Interviewer: A lone tryptophan marks the strands of this site on a NosD domain-containing protein from Bacteroides caccae.

The target sequence is: MIGGENIVVKNCQLGAQPTGITCKVQEVNKLSFINNQVYPDGRENLVLDACNNCVIEGNNFKSYYNGILVLNGNDNTVNKNIFWLTGAVQNQLLDHGDDFGIINVKGNNNMVASNSLSCEWAYAGAVTVNAVQGTGNVFKNCFVDNLESYRVFLVNAQTEVSNCVSSDKVSIVE

The starting minibinder, 67 residues long, is: DDDFDFDDGFNSDNPEVREAARDIFDEYWDRMDEADENSGEQDRDEMRKIFRDYIDRMRDLAEEYRQ

Here is the predicted structure of the unmutated complex.
Amino acid sequence: MIGGENIVVKNCQLGAQPTGITCKVQEVNKLSFINNQVYPDGRENLVLDACNNCVIEGNNFKSYYNGILVLNGNDNTVNKNIFWLTGAVQNQLLDHGDDFGIINVKGNNNMVASNSLSCEWAYAGAVTVNAVQGTGNVFKNCFVDNLESYRVFLVNAQTEVSNCVSSDKVSIVE
Amino acid sequence: DDDFDFDDGFNSDNPEVREAARDIFDEYWDRMDEADENSGEQDRDEMRKIFRDYIDRMRDLAEEYRQ
Repeated sequence: MIGGENIVVKNCQLGAQPTGITCKVQEVNKLSFINNQVYPDGRENLVLDACNNCVIEGNNFKSYYNGILVLNGNDNTVNKNIFWLTGAVQNQLLDHGDDFGIINVKGNNNMVASNSLSCEWAYAGAVTVNAVQGTGNVFKNCFVDNLESYRVFLVNAQTEVSNCVSSDKVSIVE
Repeated sequence: DDDFDFDDGFNSDNPEVREAARDIFDEYWDRMDEADENSGEQDRDEMRKIFRDYIDRMRDLAEEYRQ
């Protein structure tokens, strides 16, 4: 956990013995989290809490568990990352419930663009992207490998989703 | 559990494995950028092939350096 501004985490290999969150960042403005290889420690790979104007770009995330990214903050950018959820969905951590996805966005005005998301298998109700809180969040040009679910994206009405999946794979929470 | 998903080059302190994994990642995005540039919308068949090749290469890397 860190506070601060203009912090750079670049070209790192992150992940240790699986006992918790691989990387948790709190109260940071202008974090650059770039070109890292991120392995799980038993929970989420990257949690940004109260973080703003951060850039998460070019990272290779691999996890056995849901919730690779939890983004709670404003004006952050998530671009050109690979989010690879491998293994069976039934190995997910269930303490987050069935609506928790690979990417979870809780803040405002975040741009999530040109990412690749893979769940090696999914079931009809599985969520890949959760953005049910906040306003002005945008998901565009993201590739999703597994489209078995009817709610690959679970988002609120204030969320924009374009050129990611067909509209029948987007569930809107009113 | 000895699930395959933890051996794909991510948990290695071998610098050659780390560099190889980075090269595989960079090639993935070169191919994805090229696929996106030419269509104006997602070419799902091509992008899925590119992603499948990425997975296969990461698994091959893990198998080559398994110790």

What kind of evidence are we discussing?

Designer: Every structure and every effect on binding here is predicted by computer rather than measured.

Interviewer: Does S12T+Q42H strengthen binding?

Designer: In the binder's loops, Ser12 hydrogen-bonds to target Gln13, and Gln42 to target Cys142, Asn163 and Cys164. Predicted binding gets weaker. Thr12 keeps its bond, but His42 bonds only to Asn163 and the pose shifts, so the lost backbone bonds may be responsible.

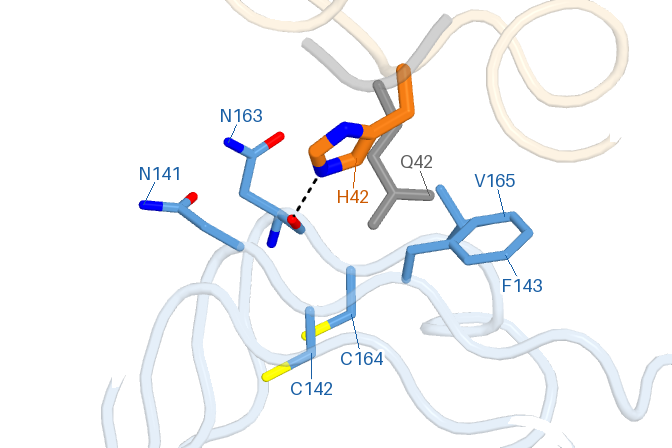
Q42H near target Cys142, Asn163 and Cys164, with the old side chain gray, the new orange and target residues blue. The close-ups each come from a single predicted structure, whose polar contacts are dashed; the text goes by what most predictions agree on, which may be fewer bonds.

Interviewer: Is D7M+W29F a poorer binder than the start?

Designer: Binder loop residue Asp7 has no steady contact; Trp29, in helix 1, covers target Lys80 to Ile82 and Ser114 to Ser116. This design is predicted to bind better and becomes the current lead. Phe29 keeps the first patch, while Met7 reaches target Tyr39, Asn60 and Lys62. That added packing may help, though neither swap is tested alone.

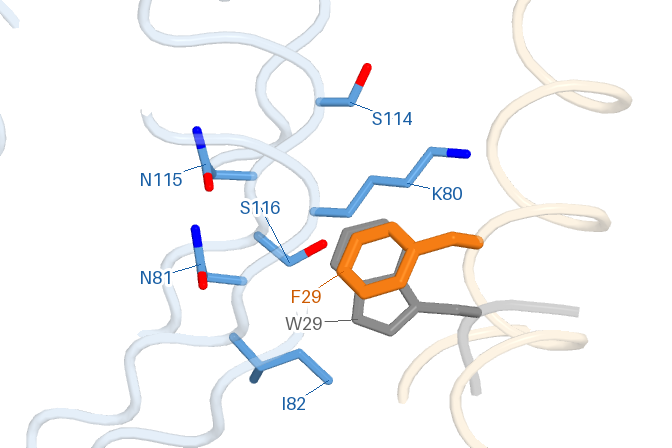
W29F beside target Lys80, Ile82 and Ser116.

Interviewer: Would F4I+M32N+G40A+F51E help or hurt?

Designer: Binder Phe4 and Gly40 only graze the target. Met32 meets target Phe143, and Phe51, in helix 2, meets Trp84 and Ser118. The swaps are predicted to hurt badly, leaving no reliable pose. Putting polar groups against aromatic rings is a plausible cause.

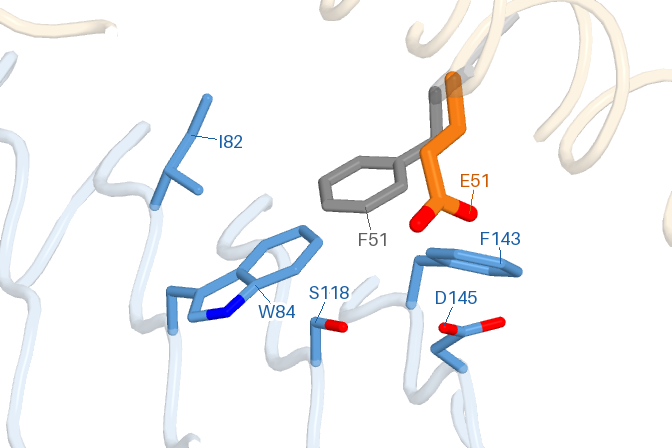
F51E, overlaid on the earlier pose, near target Trp84 and Phe143.

Interviewer: Is N11A+E41G predicted to be the better binder?

Designer: Binder Asn11 hydrogen-bonds to target Gln13 and Tyr39, while Glu41 brushes Asn163. No, it is predicted far worse. Alanine loses the bond to Tyr39, and glycine may loosen the loop between the helices, where binder Gln42 also loses bonds.

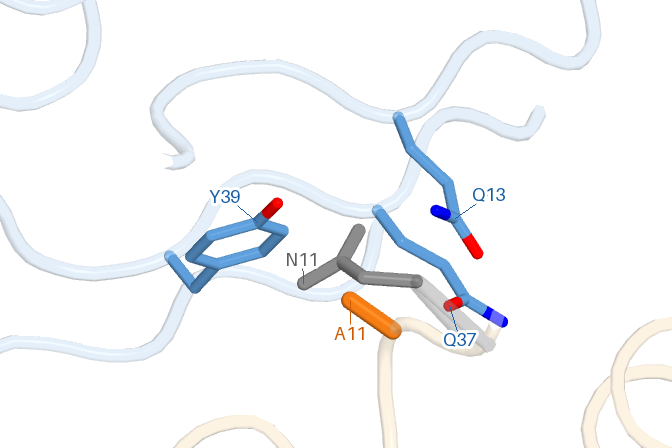
N11A near target Gln13 and Tyr39, with the old binder overlaid on the new pose.

Interviewer: Does R22Q+E41G tighten binding?

Designer: Binder Arg22 lies against target Asn35 and bonds to the backbone of Gly58; Glu41 is peripheral. No, modelled binding weakens. The shorter Gln22 hardly reaches Asn35, and binder Gln42 again loses bonds, so either swap could contribute.

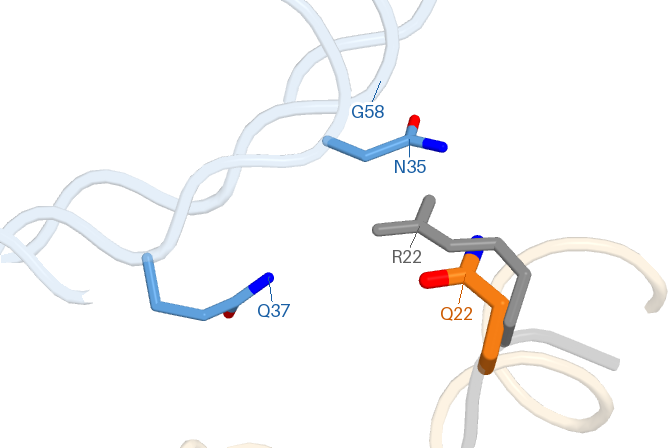
R22Q beside target Asn35 and Gly58.

Interviewer: Is F6W+R22L+F29Y+G40A a poorer binder than the current lead?

Designer: Binder Phe6 and Gly40 make glancing contact, Arg22 holds target Asn35 and Gly58, and Phe29 covers Lys80 to Ile82. Yes, it is predicted much poorer. With no dependable pose, contacts cannot explain it, although leucine lacks arginine's hydrogen-bonding groups.

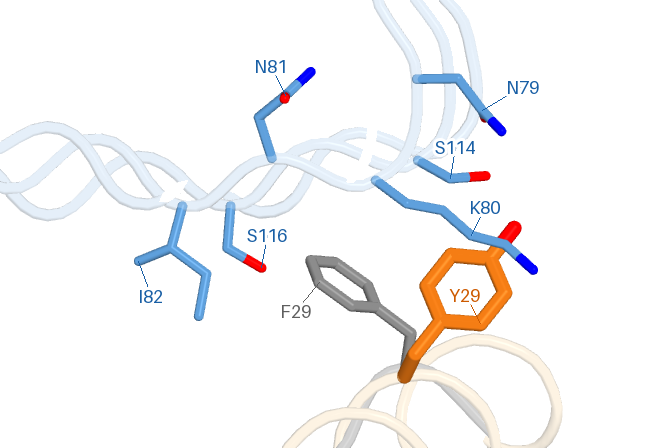
F29Y, overlaid on the earlier pose, near target Lys80 and Ile82.

Interviewer: Would F10L+F29S+R52M+I55F help or hurt the interaction?

Designer: Binder Phe10 rests on target Gln37, Phe29 on the Ile82 patch and Ile55 on Trp84, while Arg52 pairs with Asp145. It hurts greatly in the prediction, and no clear pose emerges. Removing both aromatic packing and a salt bridge may be too costly.

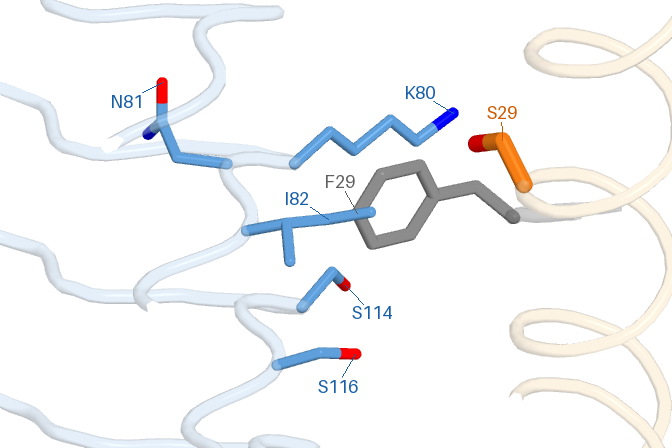
F29S, overlaid on the earlier pose, near target Lys80, Asn81 and Ile82.

Interviewer: Is D5K+F10L expected to bind better?

Designer: Binder Asp5 has no regular partner, and Phe10 touches target Gln37. No, it is expected to be far worse, again without a trustworthy pose. Both designs containing Leu10 fare badly, hinting that the ring supports this loop, but the charge reversal could also matter.

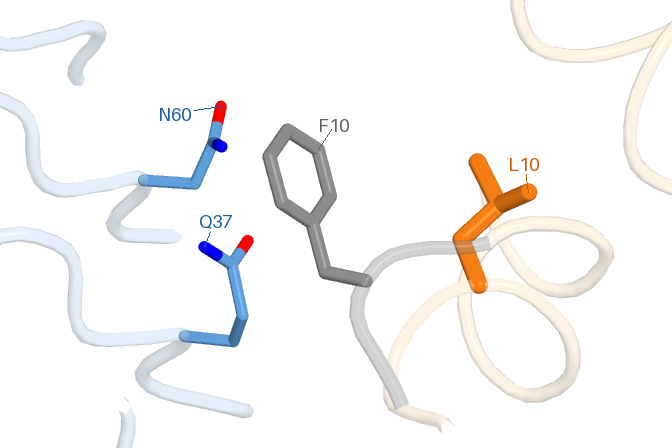
F10L, overlaid on the earlier pose, near target Gln37 and Asn60.

Interviewer: Does F25Q+D36M+M47E+I55K strengthen binding?

Designer: In the binder's helix 1, Phe25 covers target Gly58 to Asn60 and Ile82, and Asp36 bonds to Asn163. In helix 2, Met47 touches target Phe143 and Ile55 touches Trp84. Yes, predicted binding strengthens, and all four swaps join the current lead. Gln25 hydrogen-bonds to Asn60, Met36 lies against target Asn141 and Phe143, Glu47 stays on Phe143, and Lys55 has no steady contact in this model. Pairing amide with amide, and methionine with a ring, may explain the gain, but no swap is isolated.

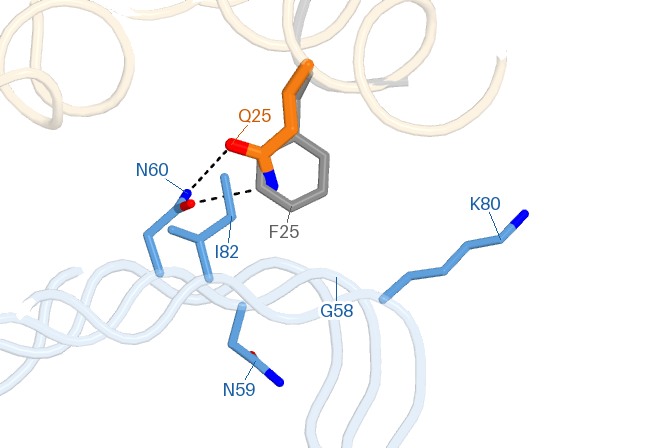
F25Q beside target Gly58, Asn60 and Ile82.

Interviewer: Is D3P+R44Y a poorer binder than this new lead?

Designer: Binder Asp3 makes no lasting contact; Arg44, in helix 2, bonds to target Asn163 and Cys164. No, it is predicted better and becomes the current lead. Tyr44 lies against target Phe143, Asp145 and Leu147 and bonds to the backbone from Val144 to Asn146. Pro3 meets target Tyr64 and Thr86, and binder Phe4 gains packing nearby. Tyrosine's ring and hydroxyl seem to suit that target loop, while proline may steady the binder's tail.

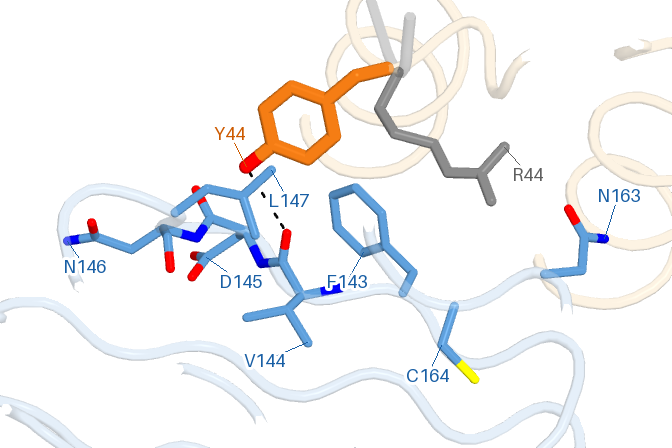
R44Y beside target Phe143, Asp145 and Leu147.

Interviewer: Would F4W+F6R help or hurt?

Designer: Binder Phe4 now nestles among target Pro40, Lys62, Ser63, Tyr64, Trp84 and Thr86, and Phe6 also touches Trp84. The pair is predicted to hurt. Trp4 misses Ser63 and Trp84, and Arg6 finds no stable partner, so uncovering Trp84 is a likely cost.

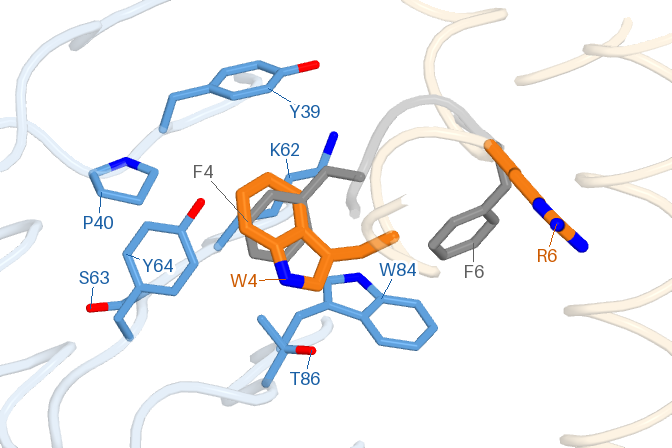
F4W+F6R near target Pro40, Tyr64 and Trp84.

Interviewer: Is P3I+F4L+M32L+K55H predicted to be the better binder?

Designer: Binder Pro3 and Phe4 cover the area around target Tyr64, Met32 touches Phe143, and Lys55, in this lead, touches Trp84. No, it is predicted far worse. Leu32 and His55 keep their partners, but Ile3 and Leu4 let go, which points toward the tail.

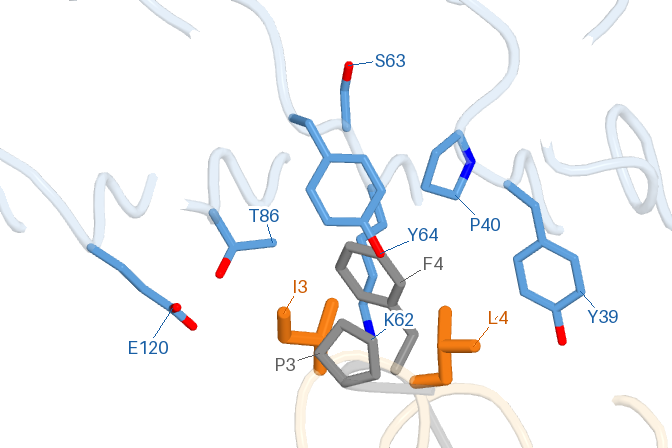
P3I+F4L near target Pro40, Tyr64 and Thr86.

Interviewer: Does E47Q+F51P make binding stronger?

Designer: Binder Glu47 touches target Phe143, and Phe51 spans Trp84, Ser118, Phe143 and Asp145. No, computed binding gets much weaker. Pro51 keeps only Phe143, and Gln47 scarcely makes contact. Proline removes the bridging aromatic ring and probably distorts helix 2.

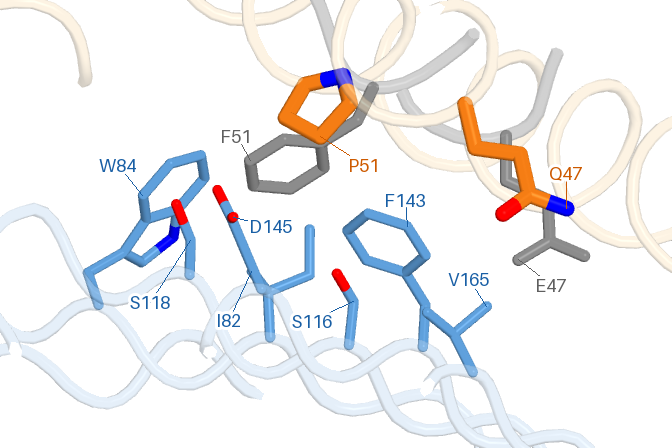
E47Q+F51P near target Trp84, Ser118 and Phe143.

Interviewer: Is M7F+Q42K a poorer binder than the current lead?

Designer: Binder Met7 lies on target Asn60, Lys62 and Trp84, and Gln42 bonds to the backbone of Cys164. Yes, it is predicted poorer. Phe7 keeps the same partners, but Lys42 disengages and binder Asp33 loses its salt bridge to target Lys80. Those polar losses may account for it.

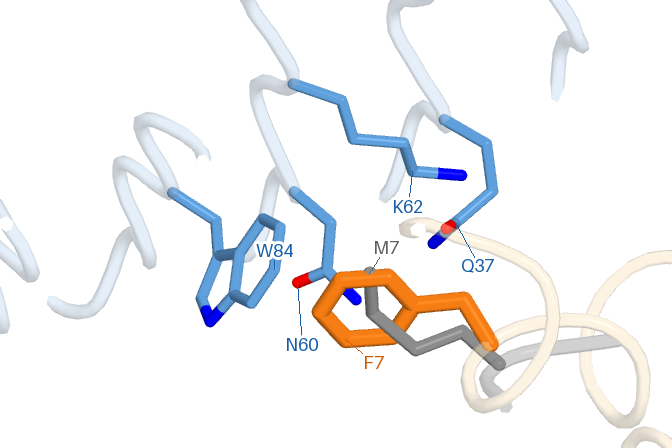
M7F beside target Asn60, Lys62 and Trp84.

Interviewer: Would R22K+F29G+F51I+K55M help or hurt?

Designer: Binder Arg22 bonds to target Asn35 and Gly58, Phe29 covers the Ile82 patch, and Phe51 and Lys55 meet Trp84. It is predicted to hurt severely. Met55 stays on Trp84, but the other three lose most or all contact, probably because they are too short.

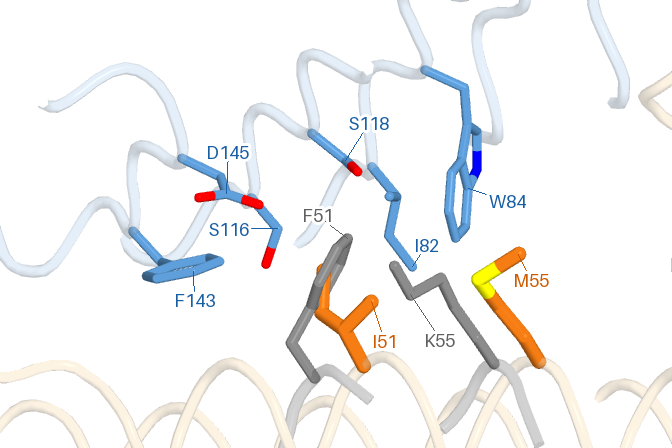
F51I+K55M near target Trp84, Ser118 and Phe143.

Interviewer: Is P3I+R22Q+M32H+Q42K expected to be the better binder?

Designer: Binder Pro3 touches target Tyr64 and Thr86, Arg22 holds Asn35 and Gly58, Met32 meets Phe143, and Gln42 bonds to Cys164. No, it is predicted worse. His32 adds a bond to the backbone of target Asn141 and Lys42 keeps Cys164, but Ile3 loses Tyr64 and Gln22 loses arginine's bonds. The losses apparently outweigh the gains.

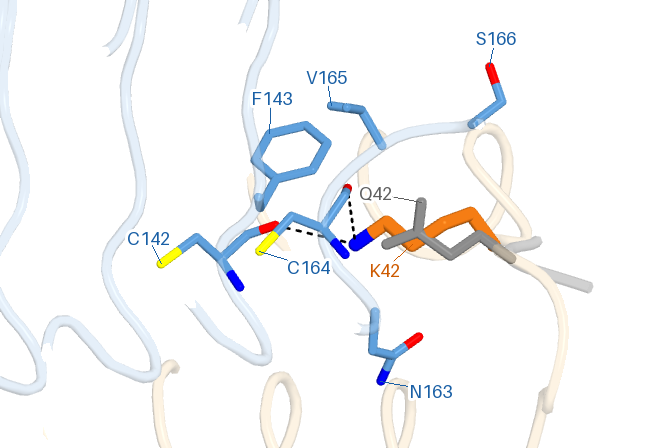
Q42K near target Asn163, Cys164 and Val165.

Interviewer: Which design comes out best overall?

Designer: The one carrying D3P+D7M+F25Q+W29F+D36M+R44Y+M47E+I55K. It is predicted to bind far better than the start, with a confidently modelled interface.

Its sequence is: DDPFDFMDGFNSDNPEVREAARDIQDEYFDRMDEAMENSGEQDYDEERKIFRDYKDRMRDLAEEYRQ

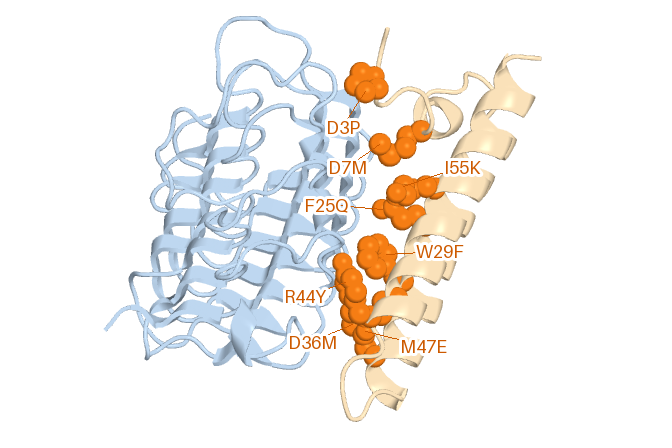
The final complex, with the target pale blue, the binder pale orange and side chains that differ from the start as orange spheres.

Interviewer: What does this target want from a binder?

Designer: The predictions favor nonpolar cover for target Trp84 and Phe143. Binder Phe51 bridges them, with Phe4, Phe6 and Met7 on the tryptophan and Met32, Met36 and Tyr44 on the phenylalanine. Binder Pro3 extends the interface to target Tyr64, and the rings of binder Tyr28 and Phe29 cover target Ile82.

Around that packing, they favor side chains able to reach polar partners: binder Asn11 to target Gln13 and Tyr39, Arg22 to Asn35 and Gly58, Gln25 to Asn60, and Tyr44 to the backbone around Asp145.

They disfavor designs that replace the binder's phenylalanines at 4, 10, 29 or 51, shorten Arg22, or put glycine at 41. Since every design combines swaps, each of those preferences remains an inference.